Researcher: The target is UPF0291 protein lp_2062 from Lactiplantibacillus plantarum: MISKELLARINELAHKAKAEGLTELEEAERQELRQKYLKEFRAGFRQQVEMLQVYDKDGKEVTPEKVRQVQRDRGLRDD

The starting antibody Fv, numbered sequentially along its heavy (H:) and light (L:) chains, is: VH: QITLKESGPTLVKPTQTLTLTCTFSGFPFNTNDVVLSWIRQPPGKALEWLALIFSDDLKANNPSLKSRLTVTKDTSKNQVVLTMTNMDPVDTATYYCARYNFLTMKSYWGQGTLVTVSS VL: DIQMTQSPSSLSTSVGDRVTITCRASQGVYSILAWYQQKPGKAPKLLIYEAISLESGVASRFSGSGSGTDFTFTISSLQPEDVATYFCQQLLILPWTFGQGTKLEIK

Structure prediction before any mutation:
Amino acid sequence: MISKELLARINELAHKAKAEGLTELEEAERQELRQKYLKEFRAGFRQQVEMLQVYDKDGKEVTPEKVRQVQRDRGLRDD
Amino acid sequence: QITLKESGPTLVKPTQTLTLTCTFSGFPFNTNDVVLSWIRQPPGKALEWLALIFSDDLKANNPSLKSRLTVTKDTSKNQVVLTMTNMDPVDTATYYCARYNFLTMKSYWGQGTLVTVSS
Amino acid sequence: DIQMTQSPSSLSTSVGDRVTITCRASQGVYSILAWYQQKPGKAPKLLIYEAISLESGVASRFSGSGSGTDFTFTISSLQPEDVATYFCQQLLILPWTFGQGTKLEIK
Repeated sequence: MISKELLARINELAHKAKAEGLTELEEAERQELRQKYLKEFRAGFRQQVEMLQVYDKDGKEVTPEKVRQVQRDRGLRDD
Repeated sequence: QITLKESGPTLVKPTQTLTLTCTFSGFPFNTNDVVLSWIRQPPGKALEWLALIFSDDLKANNPSLKSRLTVTKDTSKNQVVLTMTNMDPVDTATYYCARYNFLTMKSYWGQGTLVTVSS
Repeated sequence: DIQMTQSPSSLSTSVGDRVTITCRASQGVYSILAWYQQKPGKAPKLLIYEAISLESGVASRFSGSGSGTDFTFTISSLQPEDVATYFCQQLLILPWTFGQGTKLEIK
């Protein structure tokens, strides 16, 4: 899950950039925060059971049965 | 210059499988800053996000479409492919390929392709 | 899922008028929201990213404001070429979701 503190600081810098511009240090901070945001967004994928589908190198779905069962229970798949 | 072009059939019969290809250029697809995404728009209705794929094959599908969607890529051809099974007339829509960059927070969209599902 | 509620659904006004369109998210999305213009038969065009930032090459009469749940898109002085449908998109949480659109016309 993406950190609320990270998102709040990204939001603060976005508004500061529009209102008054950013210093060189603040611009560097914004880039670092966006990198961390992307990293956390990607990490959250593996924990979002609703959207998880796992495939092998041949393109065959190999999603674990426990994950498939959760998806069926929530009405997200029929197979 | 970033370009994305959707291609595939414009008419599909109910129960058939739709395969759409997005051919892209003007950016490298080899870092995890960027996703390629499929979105659709039924006539007169809101846009609906369908799926995304990162260059390292991390993927997500919209759960509202269950297991009907498969997204794959062929980096040697600069292509991303959407496969959607068991088409129904309600799936009639314009289908778009789009690029989103997480570091700039900007998106770029292809022209889209209309797919009609009818007997 | 985050629902995006956009208002009004349609709007008819005069050249030179100020246009205001709103988008409300069912959950806070901070500033991770985009605004698009879409003309008939054309791809959506990005106007505003990160809720408030103007995309390169986009006219300065377009602007965005807000954060959290309430967002506003403004055209300061409507021009004839601005006839289009406008919509927002949240990009914080999958599935990414869109407002239903506002069809803008000139009287």

Modeller: All structures and binding changes here are computational predictions, not measurements.

Researcher: Is the H:L58E + H:M105L + L:P95W mutant a poorer binder than the start?

Modeller: No, it is predicted to be equivalent, so the start remains the working design. H:Glu58 adds salt bridges to target Arg42 and Arg46, H:Leu105 reaches target Arg34, and L:Trp95 meets target Gln48. Losses elsewhere, including L:Ser31's hydrogen bond to target Asn11, may offset these gains.

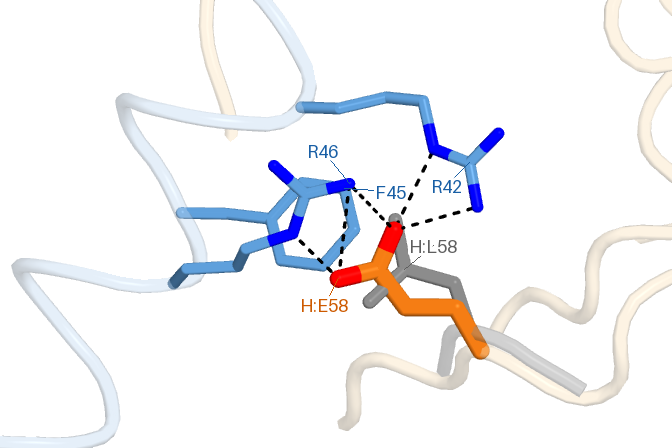
H:L58E near target Arg42, Phe45 and Arg46, with the old binder overlaid on the new pose (old side chain gray, new orange, target blue). Throughout, dashed lines are the polar contacts of just the one model drawn; the text follows the consensus of the predictions, so the two can differ.

Researcher: What does H:P28S + H:N32L do to affinity?

Modeller: It leaves predicted affinity alone. Neither proline nor serine at H:28 steadily touches the target, and H:Leu32 rests against target Arg42 as asparagine does.

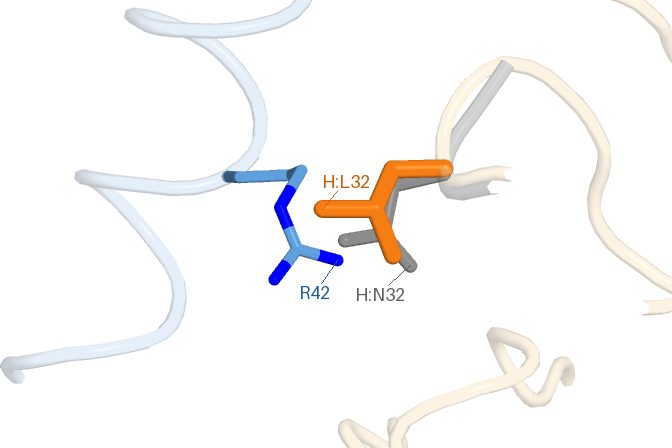
H:N32L beside target Arg42.

Researcher: Will the target be bound less tightly after H:F54D + H:L58F?

Modeller: Yes, far less tightly in the model. In CDR-H2, H:Phe54 nestles among target Leu38, Phe41, Arg42 and Phe45, whereas aspartate offers only a salt bridge to Arg42. Uncovering that largely hydrophobic patch probably hurts, even though H:Phe58 now reaches Phe41.

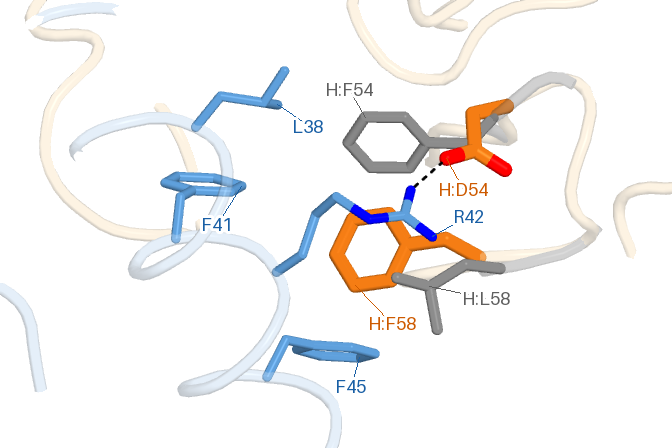
H:F54D + H:L58F with target Leu38, Phe41, Arg42 and Phe45.

Researcher: True or false: H:N32E boosts affinity.

Modeller: False; computed affinity stays level. This CDR-H1 glutamate forms a salt bridge with target Arg42, but H:Asp56 already pairs with that arginine, so a second acid may add little.

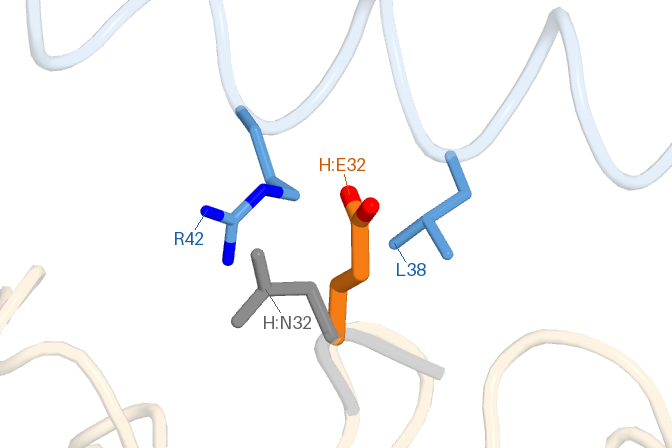
H:N32E near target Leu38 and Arg42.

Researcher: Does the H:A60R mutant bind more tightly or more loosely?

Modeller: Slightly more tightly, by prediction, and it becomes the working design. Arginine keeps alanine's contact with target Phe45 and is long enough to donate a hydrogen bond to its backbone, a plausible source of the gain.

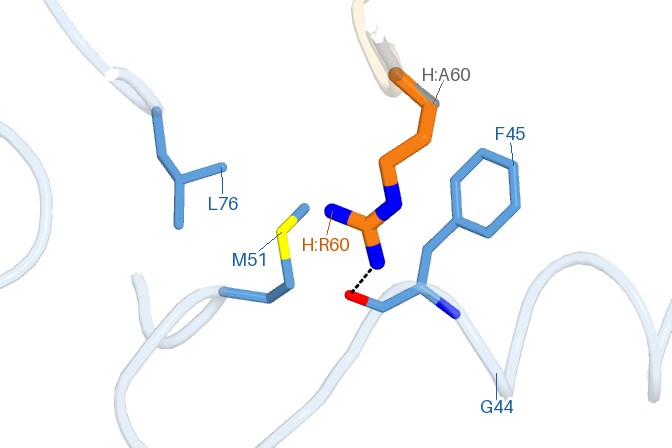
H:A60R near target Gly44 and Phe45, with the old binder overlaid on the new pose.

Researcher: If the working design acquires H:F54Y + H:T104Q, which way does binding move?

Modeller: Downward, the model suggests. H:Tyr54 retains only target Arg42, giving up Leu38, Phe41 and Phe45, perhaps because its hydroxyl suits that greasy surface poorly. Either residue at H:104 merely grazes target Arg34, though the swaps aren't separated.

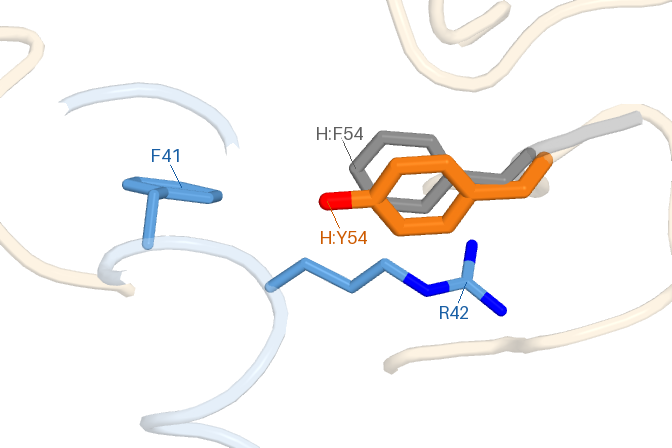
H:F54Y near target Phe41 and Arg42, with the old binder overlaid on the new pose.

Researcher: Is H:R60N + H:M105Q + L:Y30L a poorer binder than the working design?

Modeller: Yes, it is predicted to be far poorer. H:Asn60 lacks the hydrogen bond to target Phe45, L:Leu30 loses target Ala8, and H:Gln105 only brushes target Arg34. H:Leu52 and H:Phe54 also leave Phe45, so the damage looks distributed.

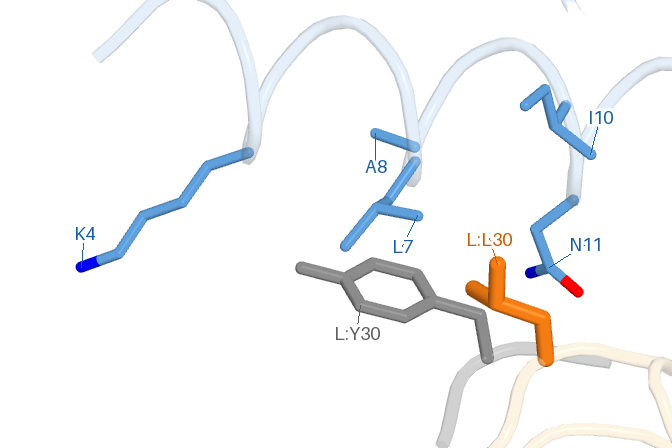
L:Y30L with target Leu7, Ala8 and Asn11.

Researcher: What does H:F54E + L:Y30V + L:I52E do to affinity?

Modeller: It reduces predicted affinity, and the pose changes. H:Glu54 and L:Glu52 trade packing for salt bridges to target Arg46 and Lys18 respectively, while L:Val30 exchanges target Ala8 and Asn11 for Tyr37. Charge pairing apparently cannot replace the lost packing.

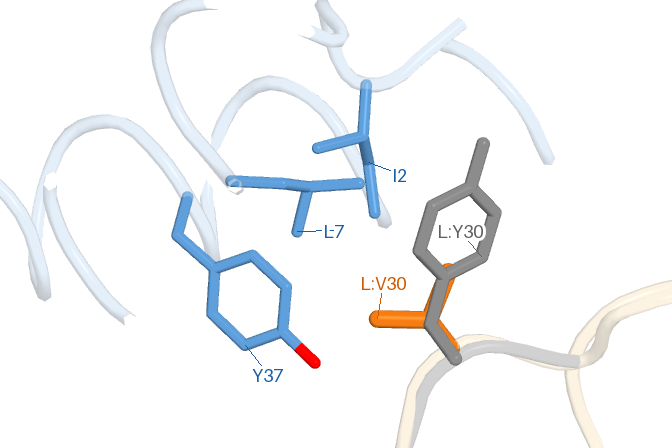
L:Y30V near target Ile2, Leu7 and Tyr37, with the old binder overlaid on the new pose.

Researcher: Will the target be held less tightly after H:R60A + L:I52V?

Modeller: No, more tightly in the model, making this the working design. It differs from the start only by L:Val52 in CDR-L2, so valine earns the credit. It touches target Ala14, His15 and Lys18 as isoleucine does, without the backbone hydrogen bond to Lys18. The contacts don't explain the gain.

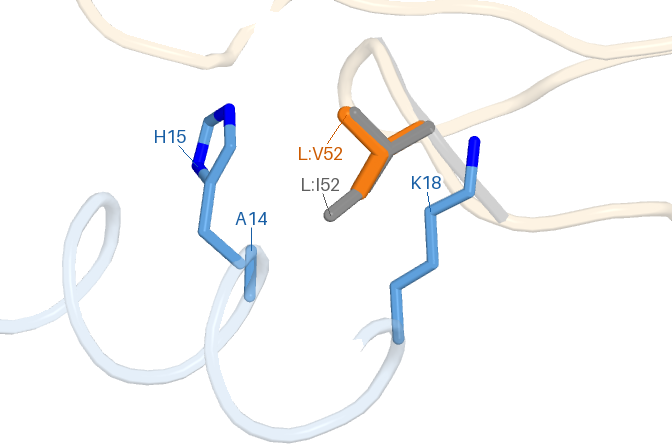
L:I52V near target Ala14, His15 and Lys18, with the old binder overlaid on the new pose.

Researcher: True or false: H:N32L alone raises affinity.

Modeller: False; predicted affinity holds steady. Leucine lies against target Arg42 just as asparagine does, suggesting that the polar amide is dispensable.

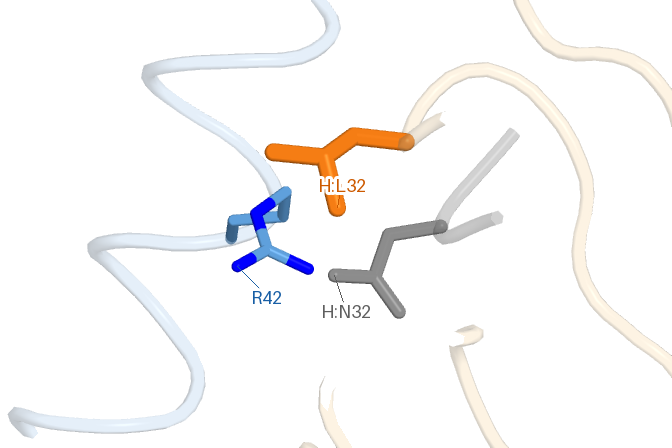
H:N32L against target Arg42.

Researcher: Does L:Y30Q tighten or loosen binding?

Modeller: It loosens modelled binding slightly. The CDR-L1 tyrosine covers target Leu7 and Ala8, while glutamine reaches only Leu7. A broad ring probably suits this nonpolar helix face better than a slender polar chain.

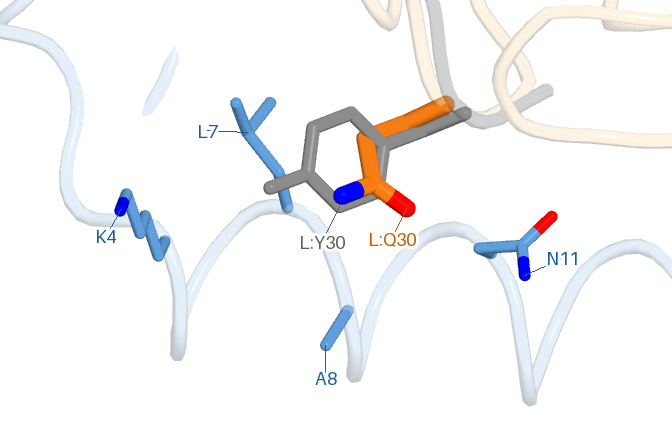
L:Y30Q with target Leu7, Ala8 and Asn11.

Researcher: Suppose the working design takes H:A60R + L:Y30W + L:I32M. Where does binding go?

Modeller: Upward, by prediction, and all three swaps are carried forward. H:Arg60 regains its hydrogen bond to the backbone of target Phe45. The larger L:Trp30 spans target Leu7, Ala8 and now Asn11, and flexible L:Met32 settles against target Ile10 and Tyr37, which isoleucine only skims. Any of these could contribute.

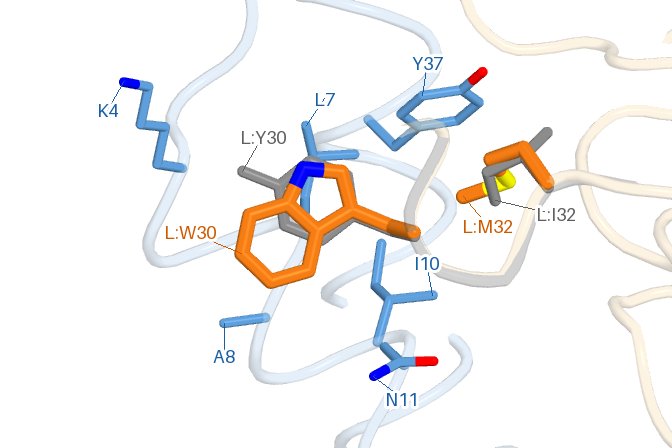
L:Y30W + L:I32M with target Leu7, Ala8, Ile10, Asn11 and Tyr37.

Researcher: Is H:N32Q + H:L58Q + L:E50L a poorer binder?

Modeller: Yes, it is expected to be poorer. L:Leu50 still touches target Ala14 but cannot make glutamate's salt bridge to Arg34. H:Gln58 gives up leucine's packing against target Arg42 and Phae45, while H:Gln32 stays on Arg42. Either loss may matter.

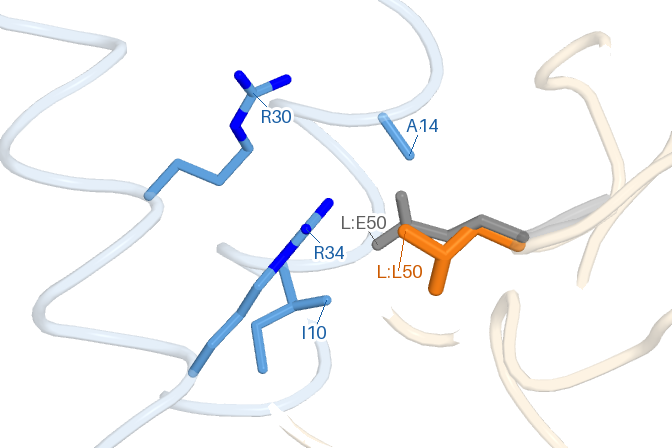
L:E50L with target Ala14, Arg30 and Arg34.

Researcher: What does H:R60F do to affinity?

Modeller: Computed affinity hardly changes, so arginine stays. Phenylalanine touches target Phe45 without the hydrogen bond. New contacts from neighbouring binder residues to target Asp73 and Arg74 may compensate.

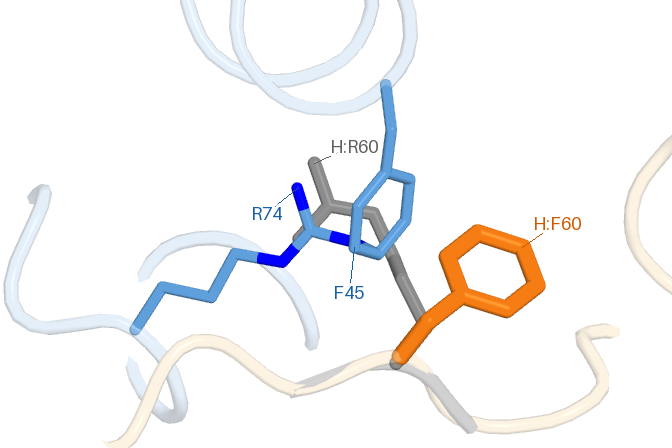
H:R60F near target Phe45 and Arg74, with the old binder overlaid on the new pose.

Researcher: Will the target be bound less tightly after H:N32L + L:W30Y?

Modeller: No, about equally tightly in the model, and neither swap is kept. H:Leu32 maintains the contact with target Arg42, and L:Tyr30 covers target Leu7 and Ala8 but misses Asn11. Tryptophan's extra reach therefore seems unnecessary.

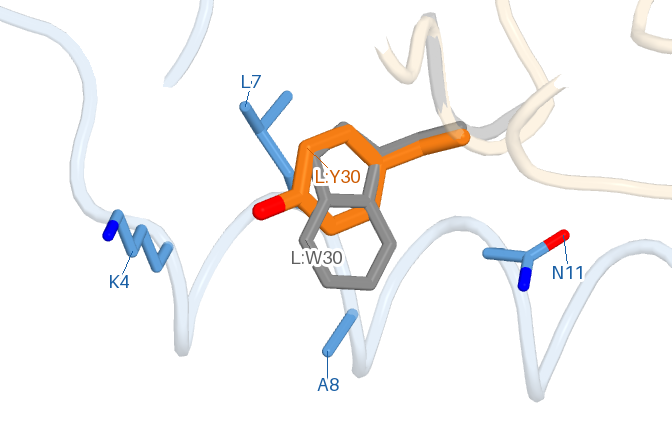
L:W30Y with target Leu7, Ala8 and Asn11.

Researcher: True or false: L:S31N boosts affinity.

Modeller: False; predicted affinity stays level, and serine remains. Both residues sit against target Asn11. Nearby contacts slip, including that of L:Met32 with target Ile10, at no evident cost.

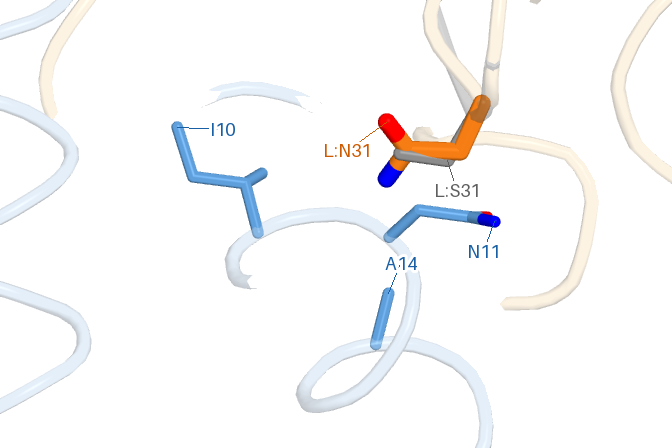
L:S31N beside target Ile10, Asn11 and Ala14.

Researcher: Which design is best overall?

Modeller: The one carrying H:A60R + L:Y30W + L:I32M + L:I52V, which has a confidently modelled interface and is predicted to bind far better than the start: VH: QITLKESGPTLVKPTQTLTLTCTFSGFPFNTNDVVLSWIRQPPGKALEWLALIFSDDLKRNNPSLKSRLTVTKDTSKNQVVLTMTNMDPVDTATYYCARYNFLTMKSYWGQGTLVTVSS VL: DIQMTQSPSSLSTSVGDRVTITCRASQGVWSMLAWYQQKPGKAPKLLIYEAVSLESGVASRFSGSGSGTDFTFTISSLQPEDVATYFCQQLLILPWTFGQGTKLEIK

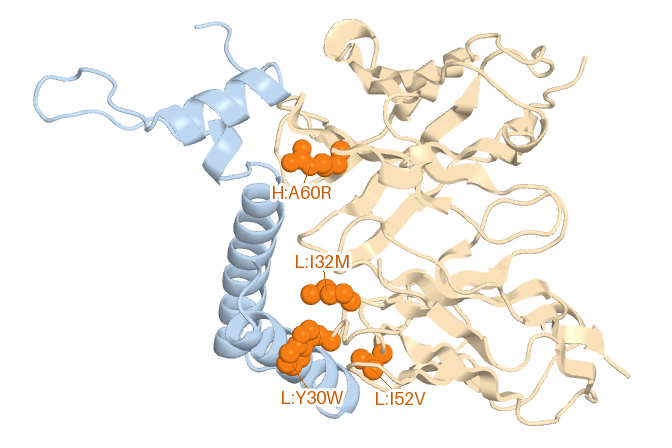
The final complex, with the target pale blue, the binder pale orange and side chains that differ from the start as orange spheres.

Researcher: What does this target want from a binder?

Modeller: The predictions favor hydrophobic cover over target Tyr37, Leu38, Phe41 and Phe45, supplied by H:Phe54 and H:Phe102 with H:Leu52, H:Leu58 and L:Leu94. Along the target's N-terminal helix, they favor tyrosine or tryptophan at L:30 and valine over isoleucine at L:52. Methionine at L:32 looks useful, though it is never changed alone. Arginine at H:60 helps slightly, with phenylalanine comparable, while H:32 tolerates varied side chains.

They also favor keeping H:Asp56 and L:Glu50 paired with target Arg42 and Arg34, though neither bridge is tested in isolation. They weigh against polar or charged replacements for H:Phe54, smaller nonaromatic residues at L:30, and new salt bridges that come at the expense of hydrophobic packing.